# Side-chain swaps in a nanobody against a GIY-YIG domain protein

The target is a GIY-YIG domain-containing protein from the Parcubacteria group: MFFYIYLLRSLRDERFYIGFTTDIGARLEKHNLGKVYWTKRSLPWKLVYYEAYISKMDALTREKQLKRFAKGFAQLRRRLPGTLKLQR

The starting nanobody is: EVQLVESGGGLVQAGGSLRLFCAASGFITSAFQIAWLRQAPGKRREWVALITKKNKTNYADSVKDRFTISRDNAKNTVSLQMNSLKPEDTAIYFCARIEILPRTLWGQGTQVTVSS

Predicted starting complex, target first:
Amino acid sequence: MFFYIYLLRSLRDERFYIGFTTDIGARLEKHNLGKVYWTKRSLPWKLVYYEAYISKMDALTREKQLKRFAKGFAQLRRRLPGTLKLQR
Amino acid sequence: EVQLVESGGGLVQAGGSLRLFCAASGFITSAFQIAWLRQAPGKRREWVALITKKNKTNYADSVKDRFTISRDNAKNTVSLQMNSLKPEDTAIYFCARIEILPRTLWGQGTQVTVSS
């Protein structure tokens, strides 16, 4: 069983959201049904990146690193120029 | 070839109704989340409605109770029934396939114009 950290981008306003889940498909559906407080204002969302870990703790650690807002996420964005350029 | 094509747009008086269609070729709509968005000139793109793979639906507050999204698996289409139309509903309407691929699949759009 894998543990995922994932990155969503809003099709409405191009905002980003970082989350943790064991089921990306079910989690994306929950976001787009408006059932997640932090994302319901920027519907709809698409998945643009994810990382999979066999260790739950490794995934949670990674999520915290990315959510340390400007520094962690900024480093990830520098690795994704093609991905973020194609997200229209 | 994989594409979405919108149809059913047109000119309608305020209070009237229109039904938009989003026809898919090259894939089955029931395997994806499908959304309707709209954009008026000089305004930001706005989400309208979404239908999930399990046929659950969600709507923007501005269209709730007036618009209904539905899927017809036999015709491989997603439709948007728009009732009680207002001038503020005037826009180009797009359907989109939501997925994890490098880009979102969009249709070309269909114009809806609601006159006073």

Numbering runs sequentially along each chain, with no antibody scheme. All structures and binding effects here are computed and would need testing in the laboratory.

The site combines a target helix carrying Glu29, Asn32 and Leu33, a strand carrying Lys46 and Leu47, and nearby loops. The nanobody meets the helix with its CDR1 and CDR2 loops and the strand with CDR3, while framework Trp47 rests on target Leu43 and Pro44.

Each mutant is built on, and compared with, the best design so far, called the template. Swapped residues always belong to the nanobody.

## Lysine 54 to threonine

Lys54, in CDR2, only grazes target Glu29. Predicted affinity is essentially unchanged by the swap, and the template stays. Threonine does hydrogen-bond to Glu29, but an exposed bond competes with water and may only offset the lost charge attraction.

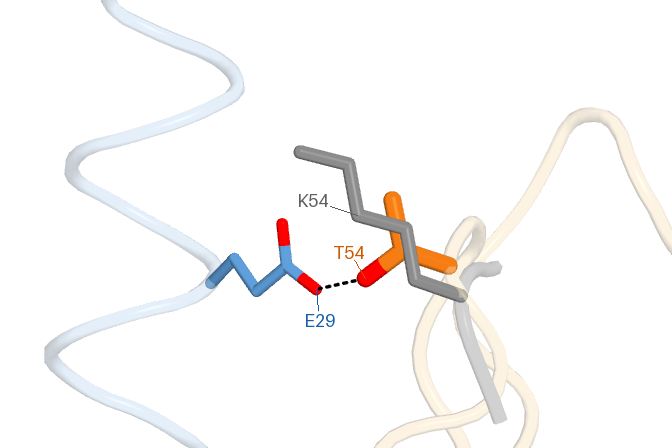
Lysine 54 to threonine beside target Glu29, with the old side chain gray, the new one orange and target residues blue. Only one of the repeated predictions is pictured each time, with dashes for its possible hydrogen bonds; only those that persist from model to model count as bonds in the text.

## Isoleucine 100 to leucine, leucine 101 to tyrosine, proline 102 to asparagine

In CDR3, Ile100 lies against target Leu47, Leu101 has no lasting contact, and the Pro102 backbone hydrogen-bonds to target Gln87. The result is a predicted gain, and this mutant becomes the template.

Leu100 reaches target Ile24 and Gly25 as well as Leu47, and Tyr101 brushes target Leu47 and Tyr50. The backbones of Asn102 and Glu99 bond to target Lys46, although nanobody Ile98 and Thr104 give up packing and a hydrogen bond there, respectively. The loop probably sits better along the strand, but no single swap can be credited.

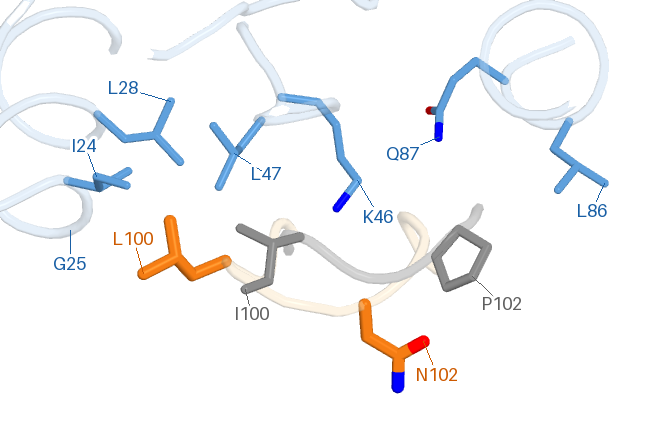
Isoleucine 100 to leucine and proline 102 to asparagine, with target Ile24, Gly25, Lys46, Leu47 and Gln87.

## Arginine 103 to proline

Arg103, in CDR3, makes only glancing contact with target Lys46. Predicted affinity falls sharply, and the swap is dropped. The mutant has no reliable modelled placement on the target. So slight a contact cannot explain this, and arginine may instead support the loop's shape.

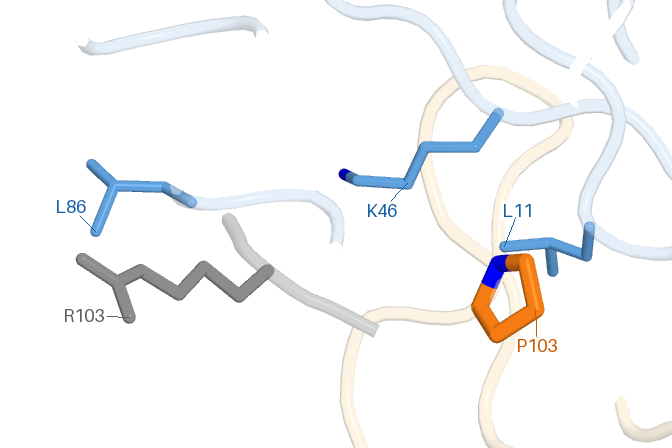
Arginine 103 to proline, laid onto the template's pose, near target Leu11, Lys46 and Leu86.

## Arginine 103 to isoleucine

The same lightly touching arginine now gives way to a branched hydrophobic residue. This too brings a large predicted loss, leaving the template in place. Again no dependable complex emerges, so proline's peculiar backbone is unlikely to be the whole story. The loop may need arginine's length, flexibility or charge.

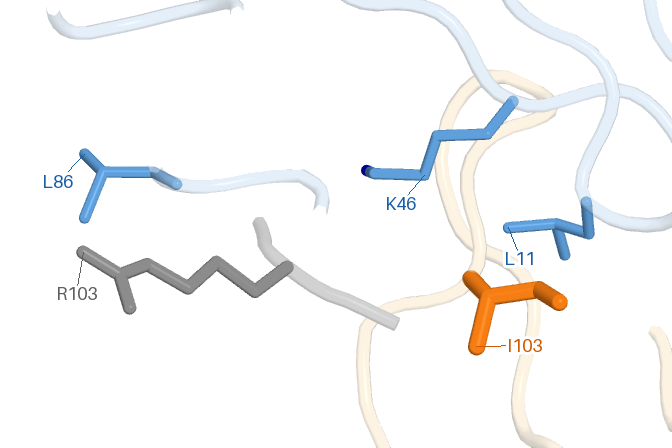
Arginine 103 to isoleucine, laid onto the template's pose, near target Leu11, Lys46 and Leu86.

## Tyrosine 101 to leucine

Tyr101 skims target Leu47 and Tyr50. Restoring the original leucine is predicted to impair binding, so tyrosine stays. Leucine keeps no steady contact, suggesting that the ring's greater reach is useful even where it touches lightly.

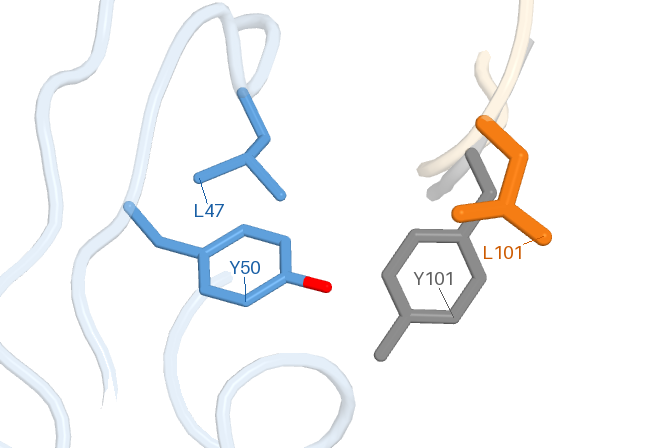
Tyrosine 101 to leucine beside target Leu47 and Tyr50.

## Glutamate 99 to tyrosine

Glu99, in CDR3, holds target Lys46 through a backbone hydrogen bond. Predicted affinity holds level, and the template is kept. Tyrosine makes the same bond, as one might expect when the side chain takes no part in it.

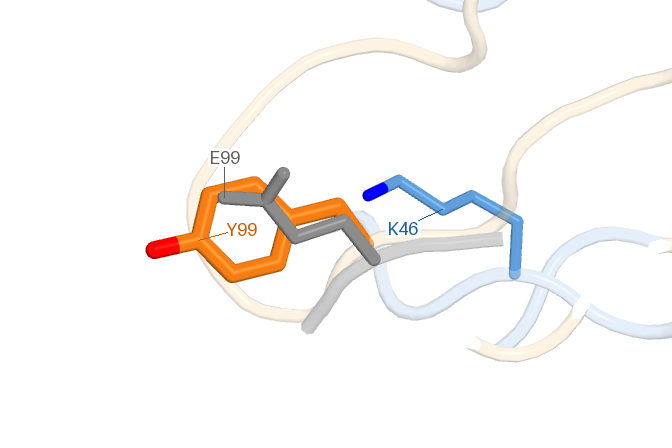
Glutamate 99 to tyrosine beside target Lys46.

## Glutamate 99 to alanine

The same glutamate, with its backbone bond to target Lys46, is now cut down to a methyl group. Predicted affinity rises, making this mutant the template.

Ala99 has no steady contact, and nanobody Asn102 loses its bond to Lys46 while Ile98 regains packing there. These contacts hardly explain the gain. Since tyrosine also removed the charge without benefit, a small side chain may be what lets the loop settle.

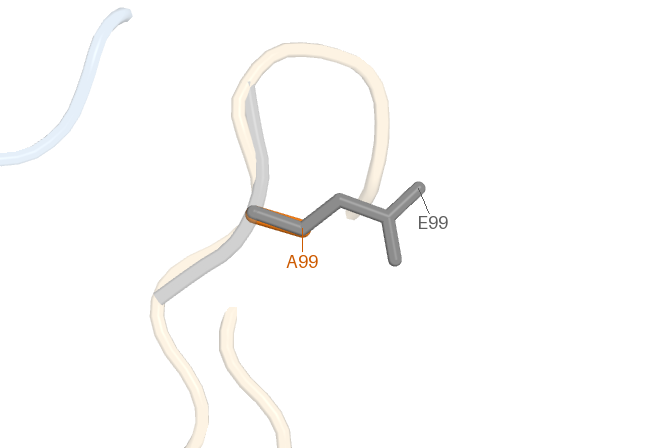
Glutamate 99 to alanine, with no target residue near enough to draw.

## Lysine 56 to tryptophan, asparagine 58 to serine, leucine 100 to tyrosine, threonine 104 to tyrosine

In CDR2, Lys56 and Asn58 lean on target Leu33, and Asn58 bonds to the backbone of target Asn32 and Leu33. In CDR3, Leu100 covers target Ile24, Gly25 and Leu47, while Thr104 contacts target Leu11 and Lys46.

The predicted loss is large, and the mutant is discarded. It finds no convincing position on the target. The new rings may crowd the interface and serine may fall short of the helix, but these effects cannot be separated.

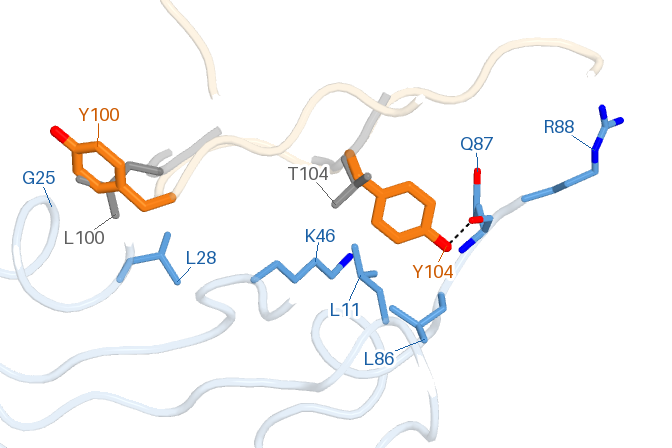
Leucine 100 to tyrosine and threonine 104 to tyrosine, with target Leu11, Gly25, Leu28 and Lys46.

## Phenylalanine 32 to aspartate, threonine 104 to valine

Phe32, in CDR1, has no persistent target contact, while Thr104 rests on target Leu11 and Lys46. The pair is predicted to improve binding, and both enter the template.

Asp32 also stays clear of the target, and Val104 keeps threonine's partners. The backbones of nanobody Ala99 and Leu100 now bond to Lys46, and Tyr101 settles onto target Leu47. Valine replaces a hydroxyl with a methyl, which plausibly suits leucine and lysine's hydrocarbon stem, though aspartate could contribute indirectly.

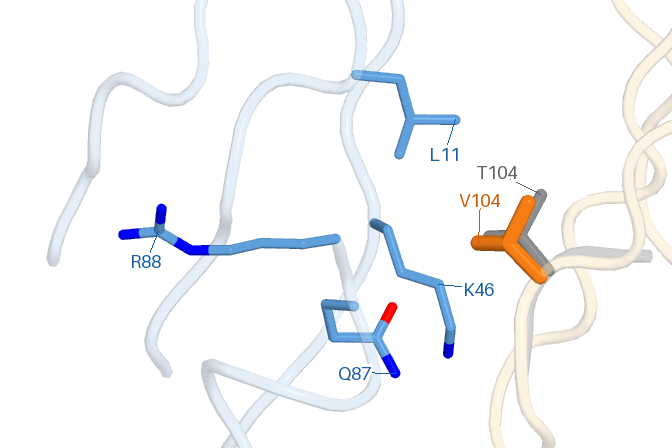
Threonine 104 to valine, with target Leu11, Lys46, Gln87 and Arg88.

## Lysine 54 to threonine, on the current template

Here Lys54 has no stable contact with the target. Predicted affinity barely moves, so lysine remains. Threonine again hydrogen-bonds to target Glu29, and again that bond alone seems to earn little.

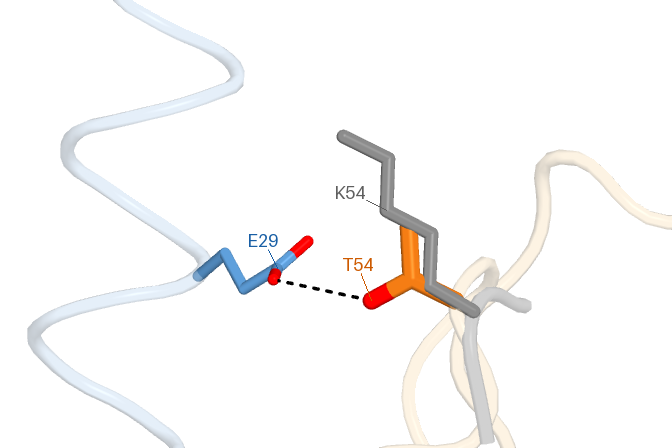
Lysine 54 to threonine beside target Glu29.

## Leucine 50 to valine, alanine 99 to valine, leucine 100 to alanine

Leu50, in CDR2, sits against target Asn32. The backbones of Ala99 and Leu100 bond to target Lys46, and Leu100 covers target Ile24, Gly25 and Leu47. Predicted affinity falls steeply, and none of the swaps is kept.

Val50 shifts to target Leu33, while Val99 and Ala100 make no lasting contact. Nanobody Asn58 also loses its bond to Asn32. Shortening both leucines probably loosens the fit at helix and strand together, and new contacts elsewhere do not compensate.

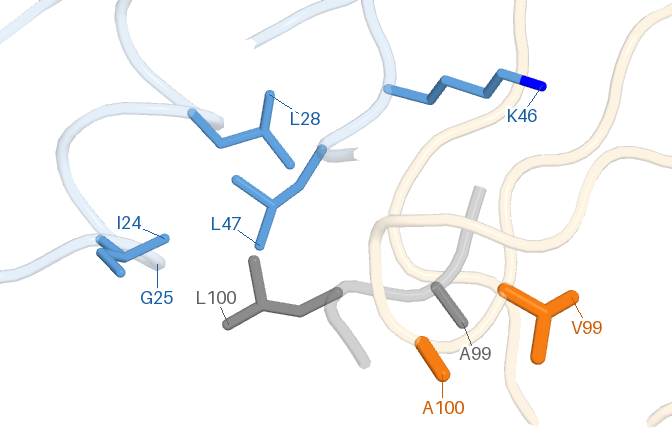
Leucine 100 to alanine and alanine 99 to valine, with target Ile24, Gly25, Lys46 and Leu47.

## Asparagine 58 to valine, leucine 100 to phenylalanine

Asn58 bonds to the backbone of target Asn32 and Leu33. Leu100 spans target Ile24, Gly25 and Leu47 and bonds to Lys46. This mutant shows a predicted loss and is set aside.

Val58 still touches Leu33, but its side chain cannot hydrogen-bond. Phe100 keeps leucine's packing partners yet loses the backbone bond, and nanobody Tyr101 slips off Leu47. Either swap could be responsible, as hydrophobic contact seems not to replace the lost bonds.

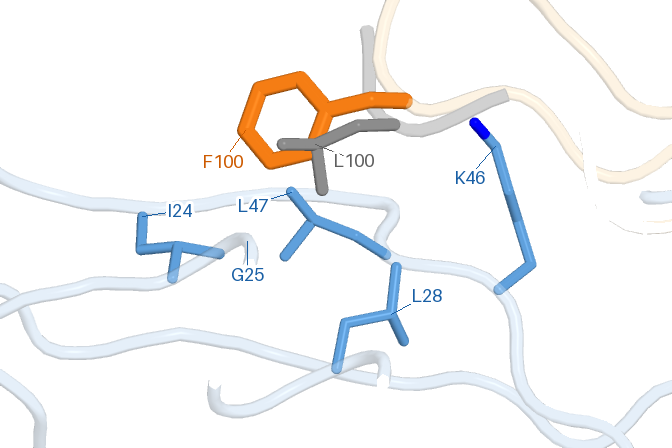
Leucine 100 to phenylalanine, with target Ile24, Gly25, Lys46 and Leu47.

## Lysine 53 to asparagine, lysine 54 to threonine, lysine 56 to arginine, asparagine 102 to histidine

In CDR2, Lys53 and Lys54 make no steady contact, and Lys56 lies on target Leu33. In this template, the Asn102 backbone bonds to target Lys46. Predicted affinity rises, and all the swaps are carried forward.

Asn53 grazes target Glu29, and Thr54 both bonds to it and presses against it. Arg56 stays on Leu33, despite the like charge of nearby target Lys35, and His102 keeps the backbone bond. Thr54 was neutral alone, so the gain probably depends on its companions. Shedding positive charge may help against this basic target.

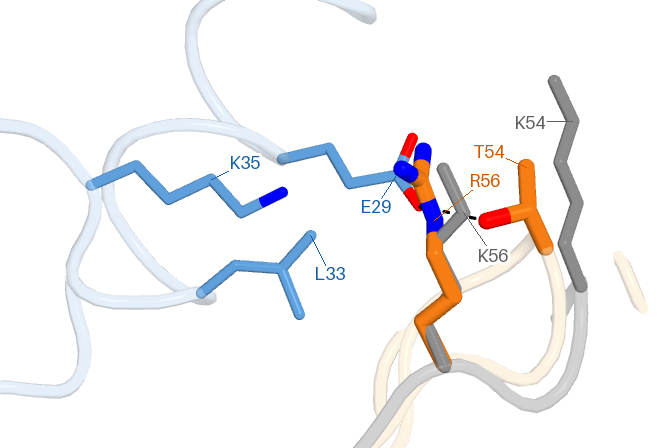
Lysine 56 to arginine and lysine 54 to threonine, with target Glu29, Leu33 and Lys35.

## Leucine 50 to glutamate, threonine 54 to arginine, arginine 56 to methionine

Leu50 contacts target Asn32, Thr54 holds target Glu29, and Arg56 lies on target Leu33 near Lys35. The combination is predicted to impair binding severely, so the template stands.

Arg54 forms a salt bridge with Glu29, and Met56 keeps the Leu33 contact without the charge repulsion. However, Glu50 puts a charge against Asn32, and nanobody Asn58 loses its Asn32 bond and Leu33 packing. The cost of partly burying glutamate is a plausible cause, though untested alone.

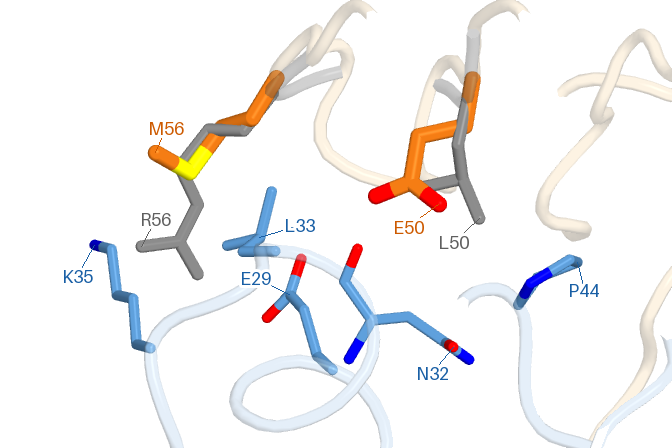
Arginine 56 to methionine and leucine 50 to glutamate, with target Asn32, Leu33 and Lys35.

## Threonine 54 to serine, threonine 57 to asparagine, leucine 100 to glycine

Thr54 holds target Glu29, and Thr57, also in CDR2, brushes target Leu33. Leu100 now rests on target Gly25 and Leu47 and bonds to Lys46. A large predicted loss follows, and the mutant is rejected.

Ser54 keeps the hydrogen bond but not the packing, and Asn57 touches as lightly as threonine did. Gly100 scarcely reaches the strand, and nanobody Ile98 leaves Lys46. Glycine is the likeliest cause, since it removes a hydrophobic side chain and makes the loop floppier.

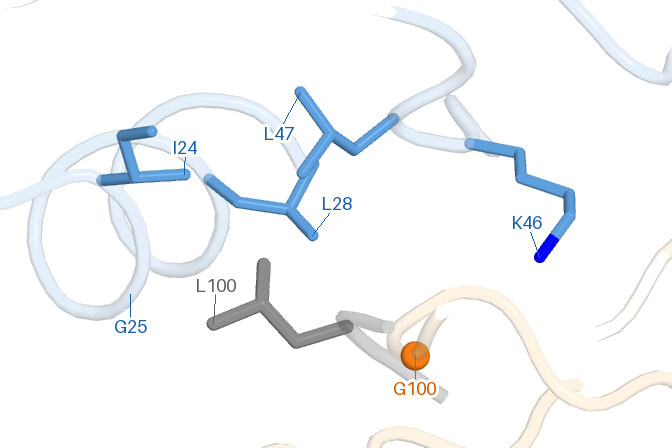
Leucine 100 to glycine, with target Ile24, Gly25, Lys46 and Leu47.

## Asparagine 53 to histidine, leucine 100 to glutamine

Asn53 just reaches target Glu29, while Leu100 covers target Gly25 and Leu47 and bonds to Lys46. Predicted affinity falls, and the template is retained.

His53 makes fuller contact with Glu29. Gln100 keeps the backbone bond but trades Gly25 and Leu47 for target Ile24. A polar amide probably suits this greasy patch poorly, although histidine's share is unknown.

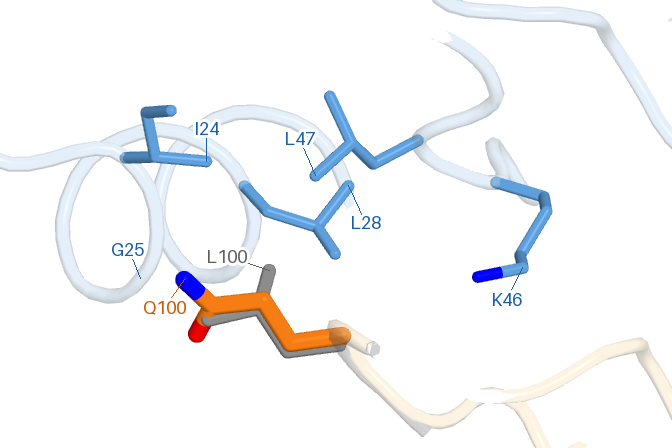
Leucine 100 to glutamine, with target Ile24, Gly25, Lys46 and Leu47.

## The final design

The best design overall is the last template, whose predicted affinity is far above the start's: EVQLVESGGGLVQAGGSLRLFCAASGFITSADQIAWLRQAPGKRREWVALITNTNRTNYADSVKDRFTISRDNAKNTVSLQMNSLKPEDTAIYFCARIALYHRVLWGQGTQVTVSS

It carries Asp32, Asn53, Thr54, Arg56, Ala99, Leu100, Tyr101, His102 and Val104, and its interface is modelled with confidence.

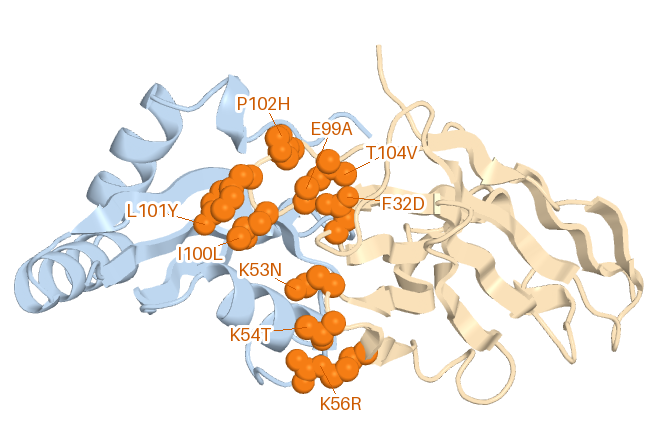
The final complex, with the target pale blue, the nanobody pale orange and changed side chains as orange spheres.

## What this target wants

Along the target's strand, the predictions favor backbone hydrogen bonds to Lys46 from nanobody positions 99, 100 and 102. They favor small alanine at 99, a mid-sized aliphatic leucine at 100 over target Gly25 and Leu47, and tyrosine at 101 against target Leu47 and Tyr50. Nanobody Ile98, Val104 and Trp106 supply hydrophobic cover for target Leu11, and Trp47 does so for target Leu43 and Pro44.

At the helix, they favor nanobody Leu50 against target Asn32, polar Gln33 and Asn58 for hydrogen bonds, threonines at 52 and 54 facing target Glu29, and a long side chain at 56 across target Leu33.

They argue against replacing nanobody Arg103 with proline or isoleucine. Mutants that changed Leu50, Asn58 or Leu100 also all showed predicted losses, though always with other swaps present. An added hydrogen bond or salt bridge to target Glu29 is not, by itself, a reason to expect tighter binding.